# Reading the interface of a minibinder against a putative pre-16S rRNA nuclease

Target sequence: MIARLLGLDYGDSRIGLAISDQLGSFAHPYRTLPSGHRVVEEIRAIVAREQISGIVIGLPRNMDGTLGSSAAKAKTFGEQLALALPAIKILFWDERLTTQEAQRALHAAGKTTRQSRKMIDQVAAQILLQNYLDSLQWARLSNA

Starting binder: HLTLKERKELLKVKKLYYKLQKEFIKEQIKNGIPLLESFEERFNKSFAEKNPKGWEILLRFKQ

Folding the sequences together gives this model.
């Protein structure tokens, strides 16, 4: 059985989630959770249900390429998850500006309804998880 | 394990899968259809119906 990864796009109001397939080839949108006091317990339930082995958390960059307050908040949340889920590998994925541009384009194209914003959050998580999965495939080919 | 020919076919199918997945996501968003945890199953069913040979190639690597 190939372990699944959960992709996580952290936000102050909402957390977008994506999940990898069992072959580690494709990421899919999964769910949006409200940020708040129950979010860590909700993630623990998902980890158990889907047999997740690792969580990939995006670290967004500013337009000038630096890590800023958004990345710091994502990092703090990842550290909270690591304490709550000691058996789960927590990975921080440094998002490239191209990835951020694609995520912004999806947000701009989405409807402004509450449901549409939740779906955009899930797609943002899917993009960052897919980029991570692609980086593993490239690393395997380069190191083989 | 895959031959070189099979690896090339897999990469071609993976590119098509990703392209169609992006189009499917945009359609779900446009129509207000939730993306929930059932998304993987729903998209794979759609992909398999439209690309049965491609789906067969992908199944070989899911197991």
């Amino acid at each position: 059985m190939i372990a699944r990864l959960l992709g996580l796009d952290y936000g102050d109001s909402r957390i977008g989630l994506a999940i990898s397939d069992q072959l580690g080839s494709f990421a899919h949108p999964y769910r949006t959770l409200p940020s708040g006091h129950r979010v860590v317990e909700e993630i623990r339930a998902i980890v158990a249900r889907e047999q997740i082995s690792g969580i990939v958390i995006g670290l967004p960059r500013n337009m000038d390429g630096t890590l800023g307050s958004s990345a710091a908040k994502a990092k703090t949340f990842g550290e909270q998850l690591a304490l709550a889920l000691p058996a789960i590998k927590i990975l921080f994925w440094d998002e490239r500006l191209t990835t951020q541009e694609a995520q912004r384009a999806l947000h701009a194209a989405g409807k402004t309804t509450r449901q549409s914003r939740k779906m955009i959050d899930q797609v943002a998580a899917q993009i960052l998880l897919q980029n991570y999965l692609d980086s593993l495939q490239w690393a395997r080919l380069s190191n083989a | 394990h895959l031959t070189l020919k099979e690896r090339k076919e897999l990469l071609k199918v993976k590119k098509l899968y990703y392209k169609l997945q992006k189009e499917f996501i945009k359609e779900q968003i446009k129509n207000g259809i939730p993306l929930l945890e059932s998304f993987e199953e729903r998209f794979n069913k759609s992909f398999a119906e439209k690309n049965p040979k491609g789906w067969e190639i992908l199944l070989r690597f899911k197991q």

The target is a putative pre-16S rRNA nuclease from a Verrucomicrobiota bacterium, and the binder is a helical miniprotein of 63 residues. Every structure and outcome here is computed, and none has been checked by experiment.

The site centers on the target's strand from A27 to R31, the preceding loop carrying F26, and a helical face that includes M119, Q122, Q126 and Q130. The binder's first helix lies across this surface, presenting Y17, Q21 and I25. The following loop pairs with the target strand through binder E37, and the second helix supplies F39 and E40.

All edits are to the binder. Each variant is compared with the baseline, meaning the best design so far.

## Variant 1: I33Q

Does I33Q give the target a stronger predicted partner than the starting design?

Prediction: No, an equivalent one.

Loop residue I33 only grazes target M119, and glutamine makes similarly faint contact with target Q115 and M119. Elsewhere, binder E37 gains a salt bridge to target R49 while binder I25 loses contact with target V123, with no net benefit. The starting design remains the baseline.

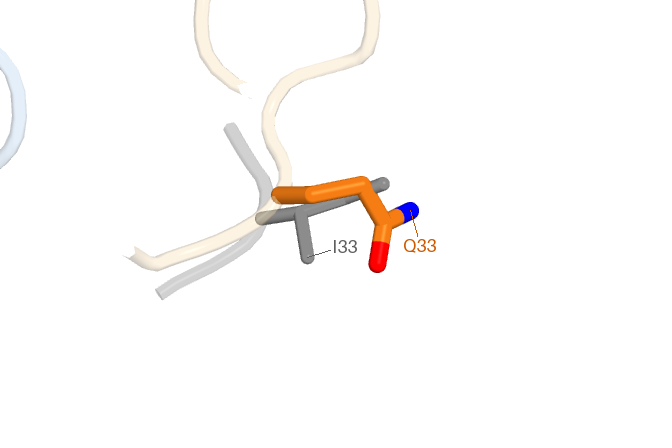
I33Q is shown with the old side chain gray and the new one orange; target residues are blue in close-ups, though none is near enough to appear here. In every panel, a dashed line is a polar contact in that particular model; a bond that most other predictions lack is treated as absent in the text.

## Variant 2: Y18R

What consequence does Y18R have for modelled binding?

Prediction: Binding becomes stronger.

On the first helix, Y18 rests against target Q130. Arginine keeps that contact, adds packing against target F26 and forms a salt bridge with target D134. Its long stem and positive tip appear to suit a surface with an aromatic ring near an acid. Y18R is carried forward.

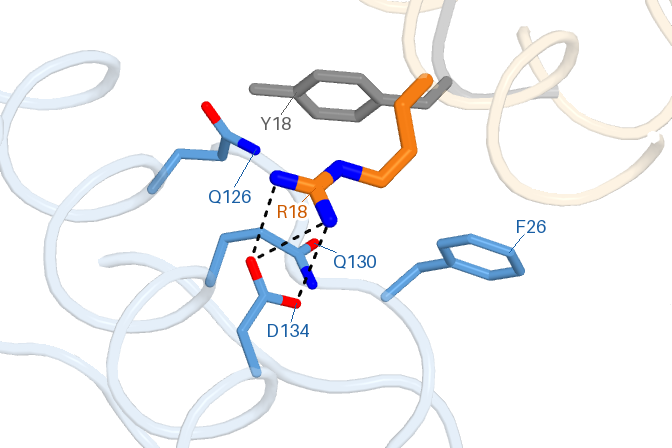
Y18R is shown with target F26, Q126, Q130 and D134.

## Variant 3: E41K

Is the E41K variant expected to bind less well than the baseline?

Prediction: No, just as well.

Neither glutamate nor lysine makes a lasting target contact from this position on the second helix, which probably explains why reversing the charge matters so little. The edit is not kept.

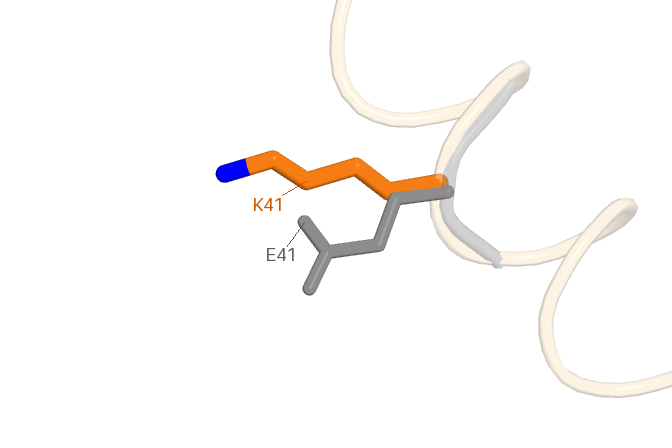
E41K is shown with no target residue close enough to draw.

## Variant 4: K26I and K62E

Is predicted binding preserved, improved or reduced following K26I and K62E?

Prediction: Improved.

On the first helix, K26 has no stable partner, whereas isoleucine packs against target A109. Near the binder's C-terminus, E62 retains lysine's contact with target L23 and adds a hydrogen bond to target S25. Either the nonpolar contact or the polar one could help, and this variant cannot separate them. Both edits join the baseline.

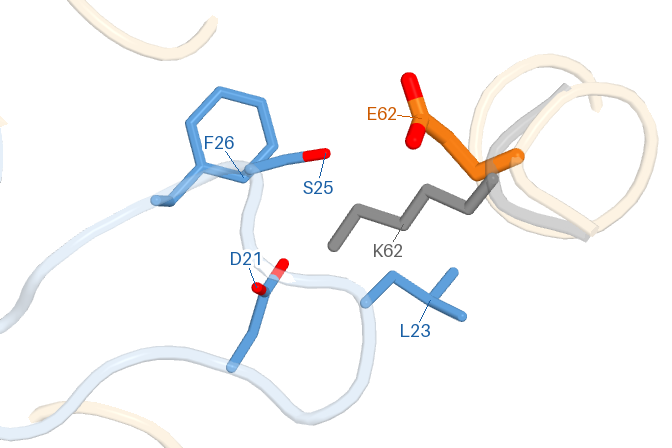
K62E is shown with target D21, L23, S25 and F26.

## Variant 5: L36W

Is computed binding impaired by L36W?

Prediction: Yes, impaired.

Leucine and tryptophan both merely brush target P29, Y30 and Q122, so the contacts do not explain the loss. A bulky ring may be awkward to accommodate in this binder loop. The baseline stands.

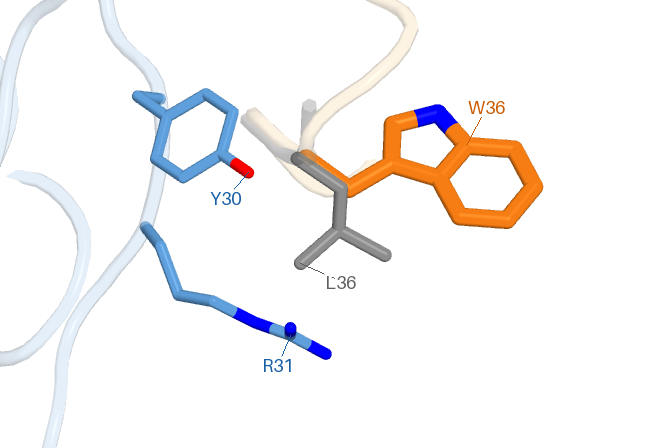
L36W is shown beside target Y30 and R31.

## Variant 6: E40W

Would you class the predicted effect of E40W as affinity-enhancing, affinity-reducing or neutral?

Prediction: Affinity-reducing.

From the second helix, E40 forms a salt bridge with target R4 and lies against target H28. Tryptophan touches target R4, Q22 and H28 but cannot pair charges. Losing that pairing probably outweighs the added contacts, including a salt bridge from binder E37 to target R49. E40 stays.

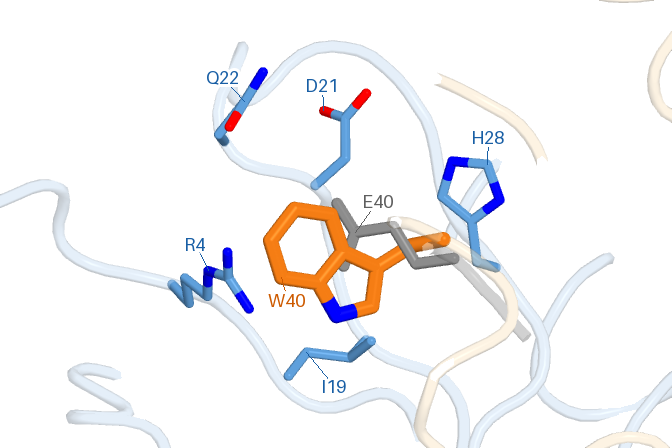
E40W is shown among target R4, I19, D21, Q22 and H28.

## Variant 7: Y17H

Does Y17H give the target a stronger modelled partner than the baseline?

Prediction: No, a weaker one.

Y17, on the first helix, packs against target F26 and hydrogen-bonds to target H28. Histidine keeps only the first contact, suggesting that its shorter side chain cannot span both residues. Tyrosine is retained.

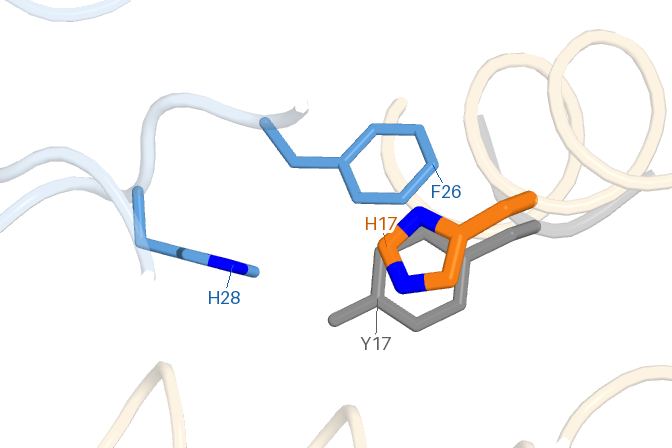
Y17H is shown with target F26 and H28.

## Variant 8: L36G

What does L36G do to predicted binding?

Prediction: Binding becomes stronger.

The leucine side chain contributes little contact. With glycine, the backbone hydrogen bond to target Q122 passes from binder L35 to G36, and L35 packs against that glutamine instead. Binder E37 gains a salt bridge to target R49, although it also approaches the like-charged target E50.

A small, flexible residue may let the loop settle better, which would also fit the loss with tryptophan. L36G is carried forward.

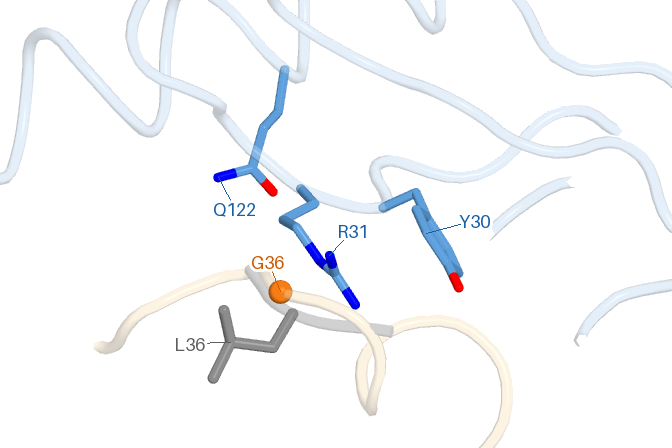
L36G is shown with target Y30, R31 and Q122.

## Variant 9: Q21H and K30D

Is the variant with Q21H and K30D expected to bind less well than the baseline?

Prediction: No, about as well.

Both positions are on the first helix. Q21 hydrogen-bonds to the target's A27 backbone, H28 and Q126. Histidine preserves the first two bonds and packs against target H28 and Q126, while binder position 30 remains at the fringe, near target A109. Binder Y17 loses its hydrogen bond to target H28, so that bond seems dispensable in this setting. Neither edit is kept.

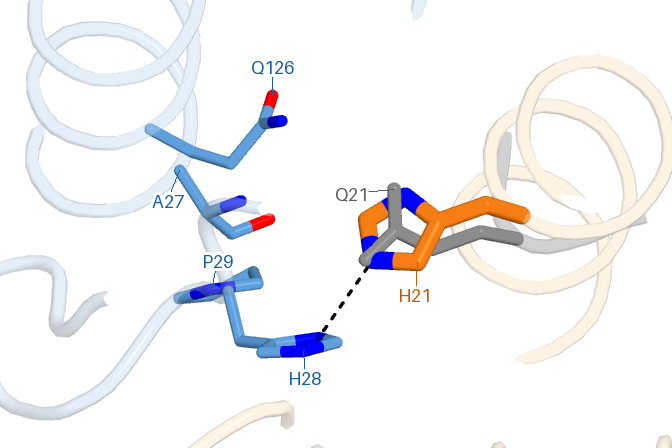
Q21H is shown with target A27, H28, P29 and Q126.

## Variant 10: E40W on the G36 baseline

With G36 in place, is computed binding preserved, improved or reduced by E40W?

Prediction: Reduced.

Tryptophan now lies against target D21 and H28, and the salt bridge to target R4 disappears again. Binder L35 also loses its packing against target Q122. The same outcome in two backgrounds supports a preference for an acid over a bulky ring here. The baseline is unchanged.

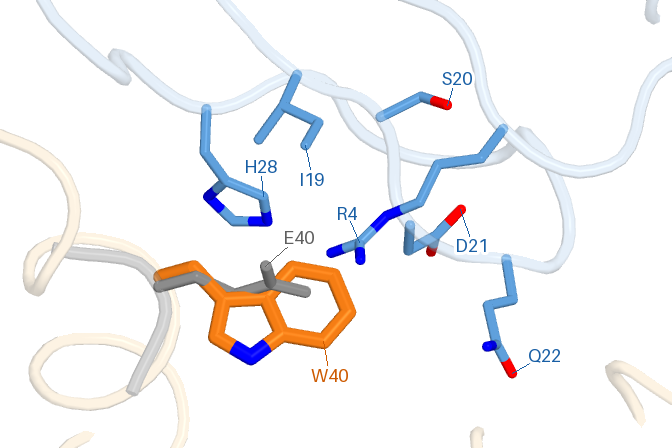
E40W is shown with target R4, I19, S20, D21, Q22 and H28.

## Variant 11: Y17S

Does Y17S impair modelled binding?

Prediction: Yes, severely.

In this baseline, Y17 packs against target F26 and H28 and hydrogen-bonds to the latter. Serine touches only target F26. Together with the histidine result, this suggests that the position needs tyrosine's reach and broad ring, which a hydroxyl on a short side chain cannot replace. Y17 stays.

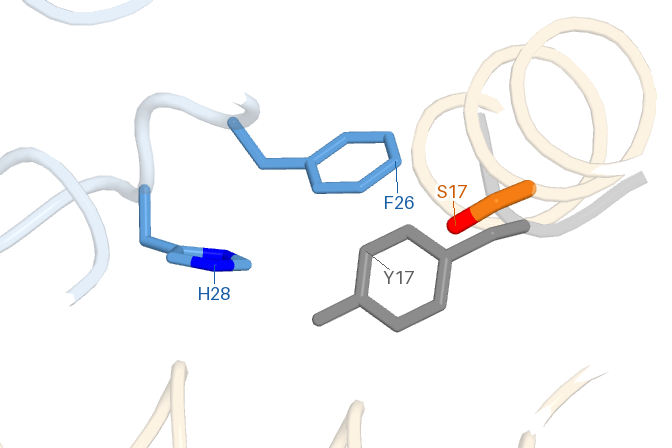
Y17S is shown beside target F26 and H28.

## Variant 12: R18Y and E62K

Is the combination of R18Y and E62K predicted to enhance affinity, reduce it or be neutral?

Prediction: It reduces affinity.

Tyrosine retains the packing against target F26 and Q130 and hydrogen-bonds to target Q130 and D134, but the salt bridge is gone. Binder K62 keeps its contact with target L23 and loses the hydrogen bond to target S25. Either edit could contribute, though the earlier result for Y18R alone points toward position 18. Neither is adopted.

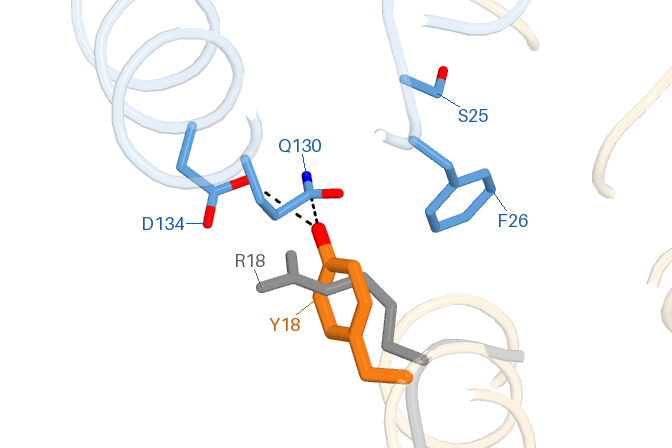
R18Y is shown with target S25, F26, Q130 and D134.

## Variant 13: I25D

Does I25D make the binder a stronger predicted partner for the target?

Prediction: No, a far weaker one.

I25, on the first helix, sits against target P29, which aspartate scarcely reaches. The binder shifts on the target: its Q21 loses the hydrogen bond to target Q126, and its L35 comes away from target M119 and Q122. Placing a charge at this nonpolar contact probably unsettles the surrounding interface. Isoleucine is retained.

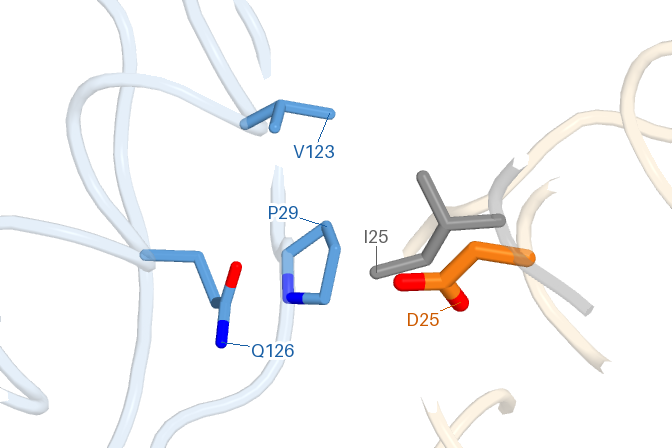
I25D is shown with target P29, V123 and Q126.

## Variant 14: Q21I and E40D

What consequence do Q21I and E40D have for computed binding?

Prediction: Binding becomes weaker.

Isoleucine touches target H28 but gives up glutamine's hydrogen bonds to target A27, H28 and Q126. Binder Y17 also stops packing against target H28. Aspartate at position 40 preserves the salt bridge to target R4 and the contact with target H28. The lost polar network is therefore the likelier cause, although neither edit is tested alone. Both are left out.

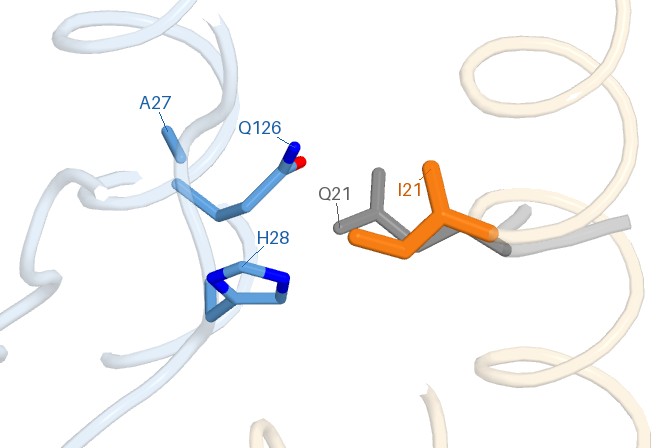
Q21I is shown with target A27, H28 and Q126.

## Variant 15: E41K and E62K

Is the variant with E41K and E62K predicted to bind less well than the baseline?

Prediction: No, equally well.

Binder position 41 still has no regular partner. K62 stays against target L23, losing the hydrogen bond to target S25 but also removing a negative charge near target D21. These effects may cancel. The result hints that K26I mattered more in its earlier pairing with K62E, without establishing it. The baseline stands.

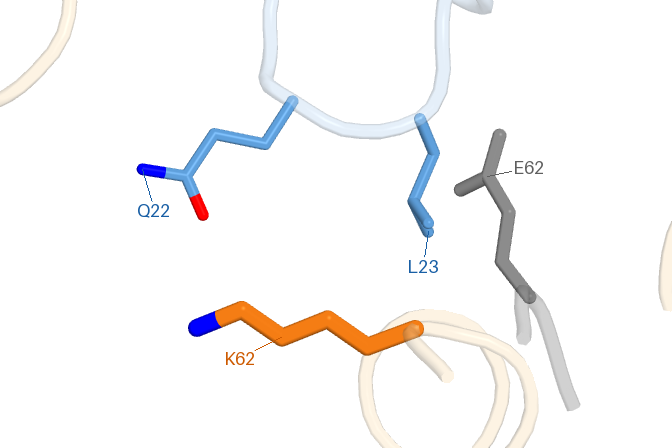
E62K is shown near target Q22 and L23, with the old binder laid onto the new pose.

## Variant 16: F61Y

Is modelled binding preserved, improved or reduced following F61Y?

Prediction: Preserved.

On the third helix, neither ring keeps hold of the target, so the added hydroxyl apparently has nothing to engage there. Added packing elsewhere, including binder I29 against target L106 and A109, brings no clear advantage. F61 stays.

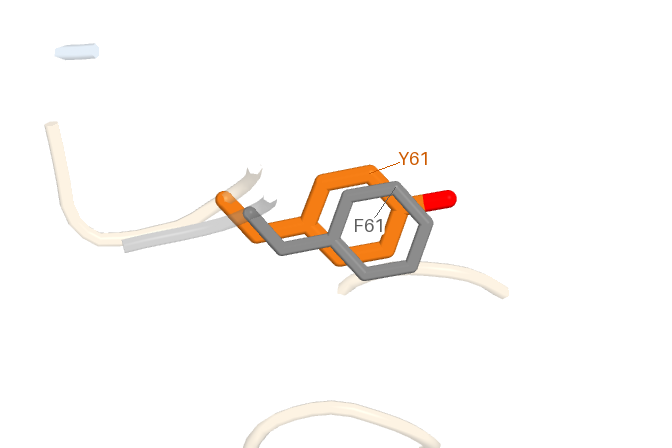
F61Y is shown with no target residue near enough to appear.

## Variant 17: I26L

Is predicted binding impaired by I26L?

Prediction: No, it is preserved.

In the current baseline, I26 packs against target L106. Leucine touches it more lightly, yet the similar outcome suggests that this spot tolerates either aliphatic shape. The baseline keeps isoleucine.

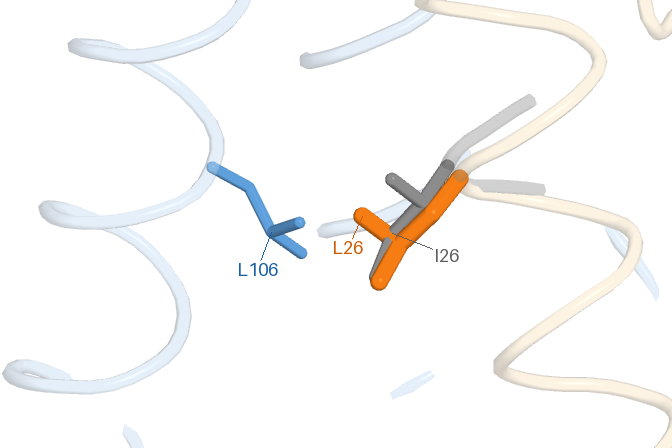
I26L is shown beside target L106.

## Variant 18: I33T

How would you classify the computed effect of I33T: affinity-enhancing, affinity-reducing or neutral?

Prediction: Neutral.

Threonine, like isoleucine, only skims target M119. As with glutamine earlier, this loop position seems too peripheral to matter much. Binder E62 loses its hydrogen bond to target S25 without evident cost. The edit is not kept.

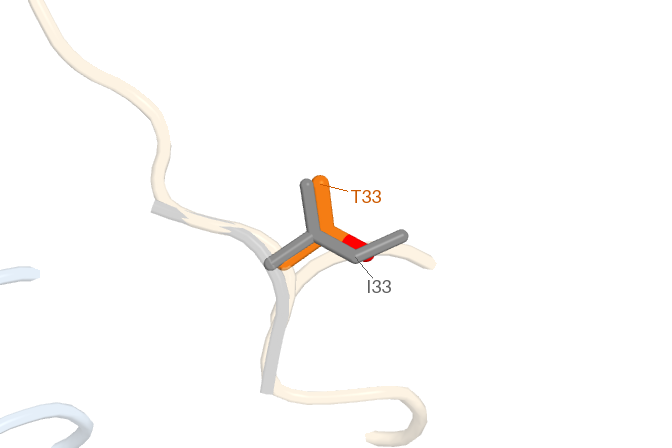
I33T is shown with no target residue within drawing distance.

## The best design: Y18R, K26I, L36G and K62E

Variant 8 is the best design of the series. Its interface is modelled with confidence, and its predicted binding is far better than that of the starting design.

Final binder: HLTLKERKELLKVKKLYRKLQKEFIIEQIKNGIPLGESFEERFNKSFAEKNPKGWEILLRFEQ

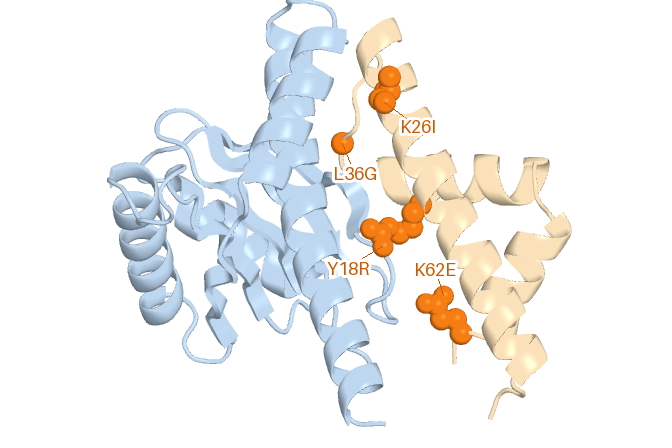
The whole final complex is shown with the target pale blue, the binder pale orange and the side chains that differ from the start as orange spheres.

## What this target wants from a binder

Along the binder's first helix, the predictions favor tyrosine at 17 to span target F26 and H28, and arginine at 18 to pair with target D134. They also favor a hydrogen-bonding side chain such as glutamine at 21 and a nonpolar one such as isoleucine at 25, against target P29. Either isoleucine or leucine suits position 26.

Beyond that helix, they favor glycine at 36, whose backbone meets target Q122, and an acid at 40 facing target R4. Binder L35 and F39 cover target P29, L58 rests on target F26, and E37 engages target Y30, R31 and R49, although no variant tests these four positions. Binder positions 30, 33, 41, 61 and 62 appear tolerant of the substitutions tried.

The predictions weigh most heavily against serine at 17 and aspartate at 25. They also disfavor histidine at 17, tryptophan at 36 or 40 and, less certainly, a purely nonpolar side chain at 21.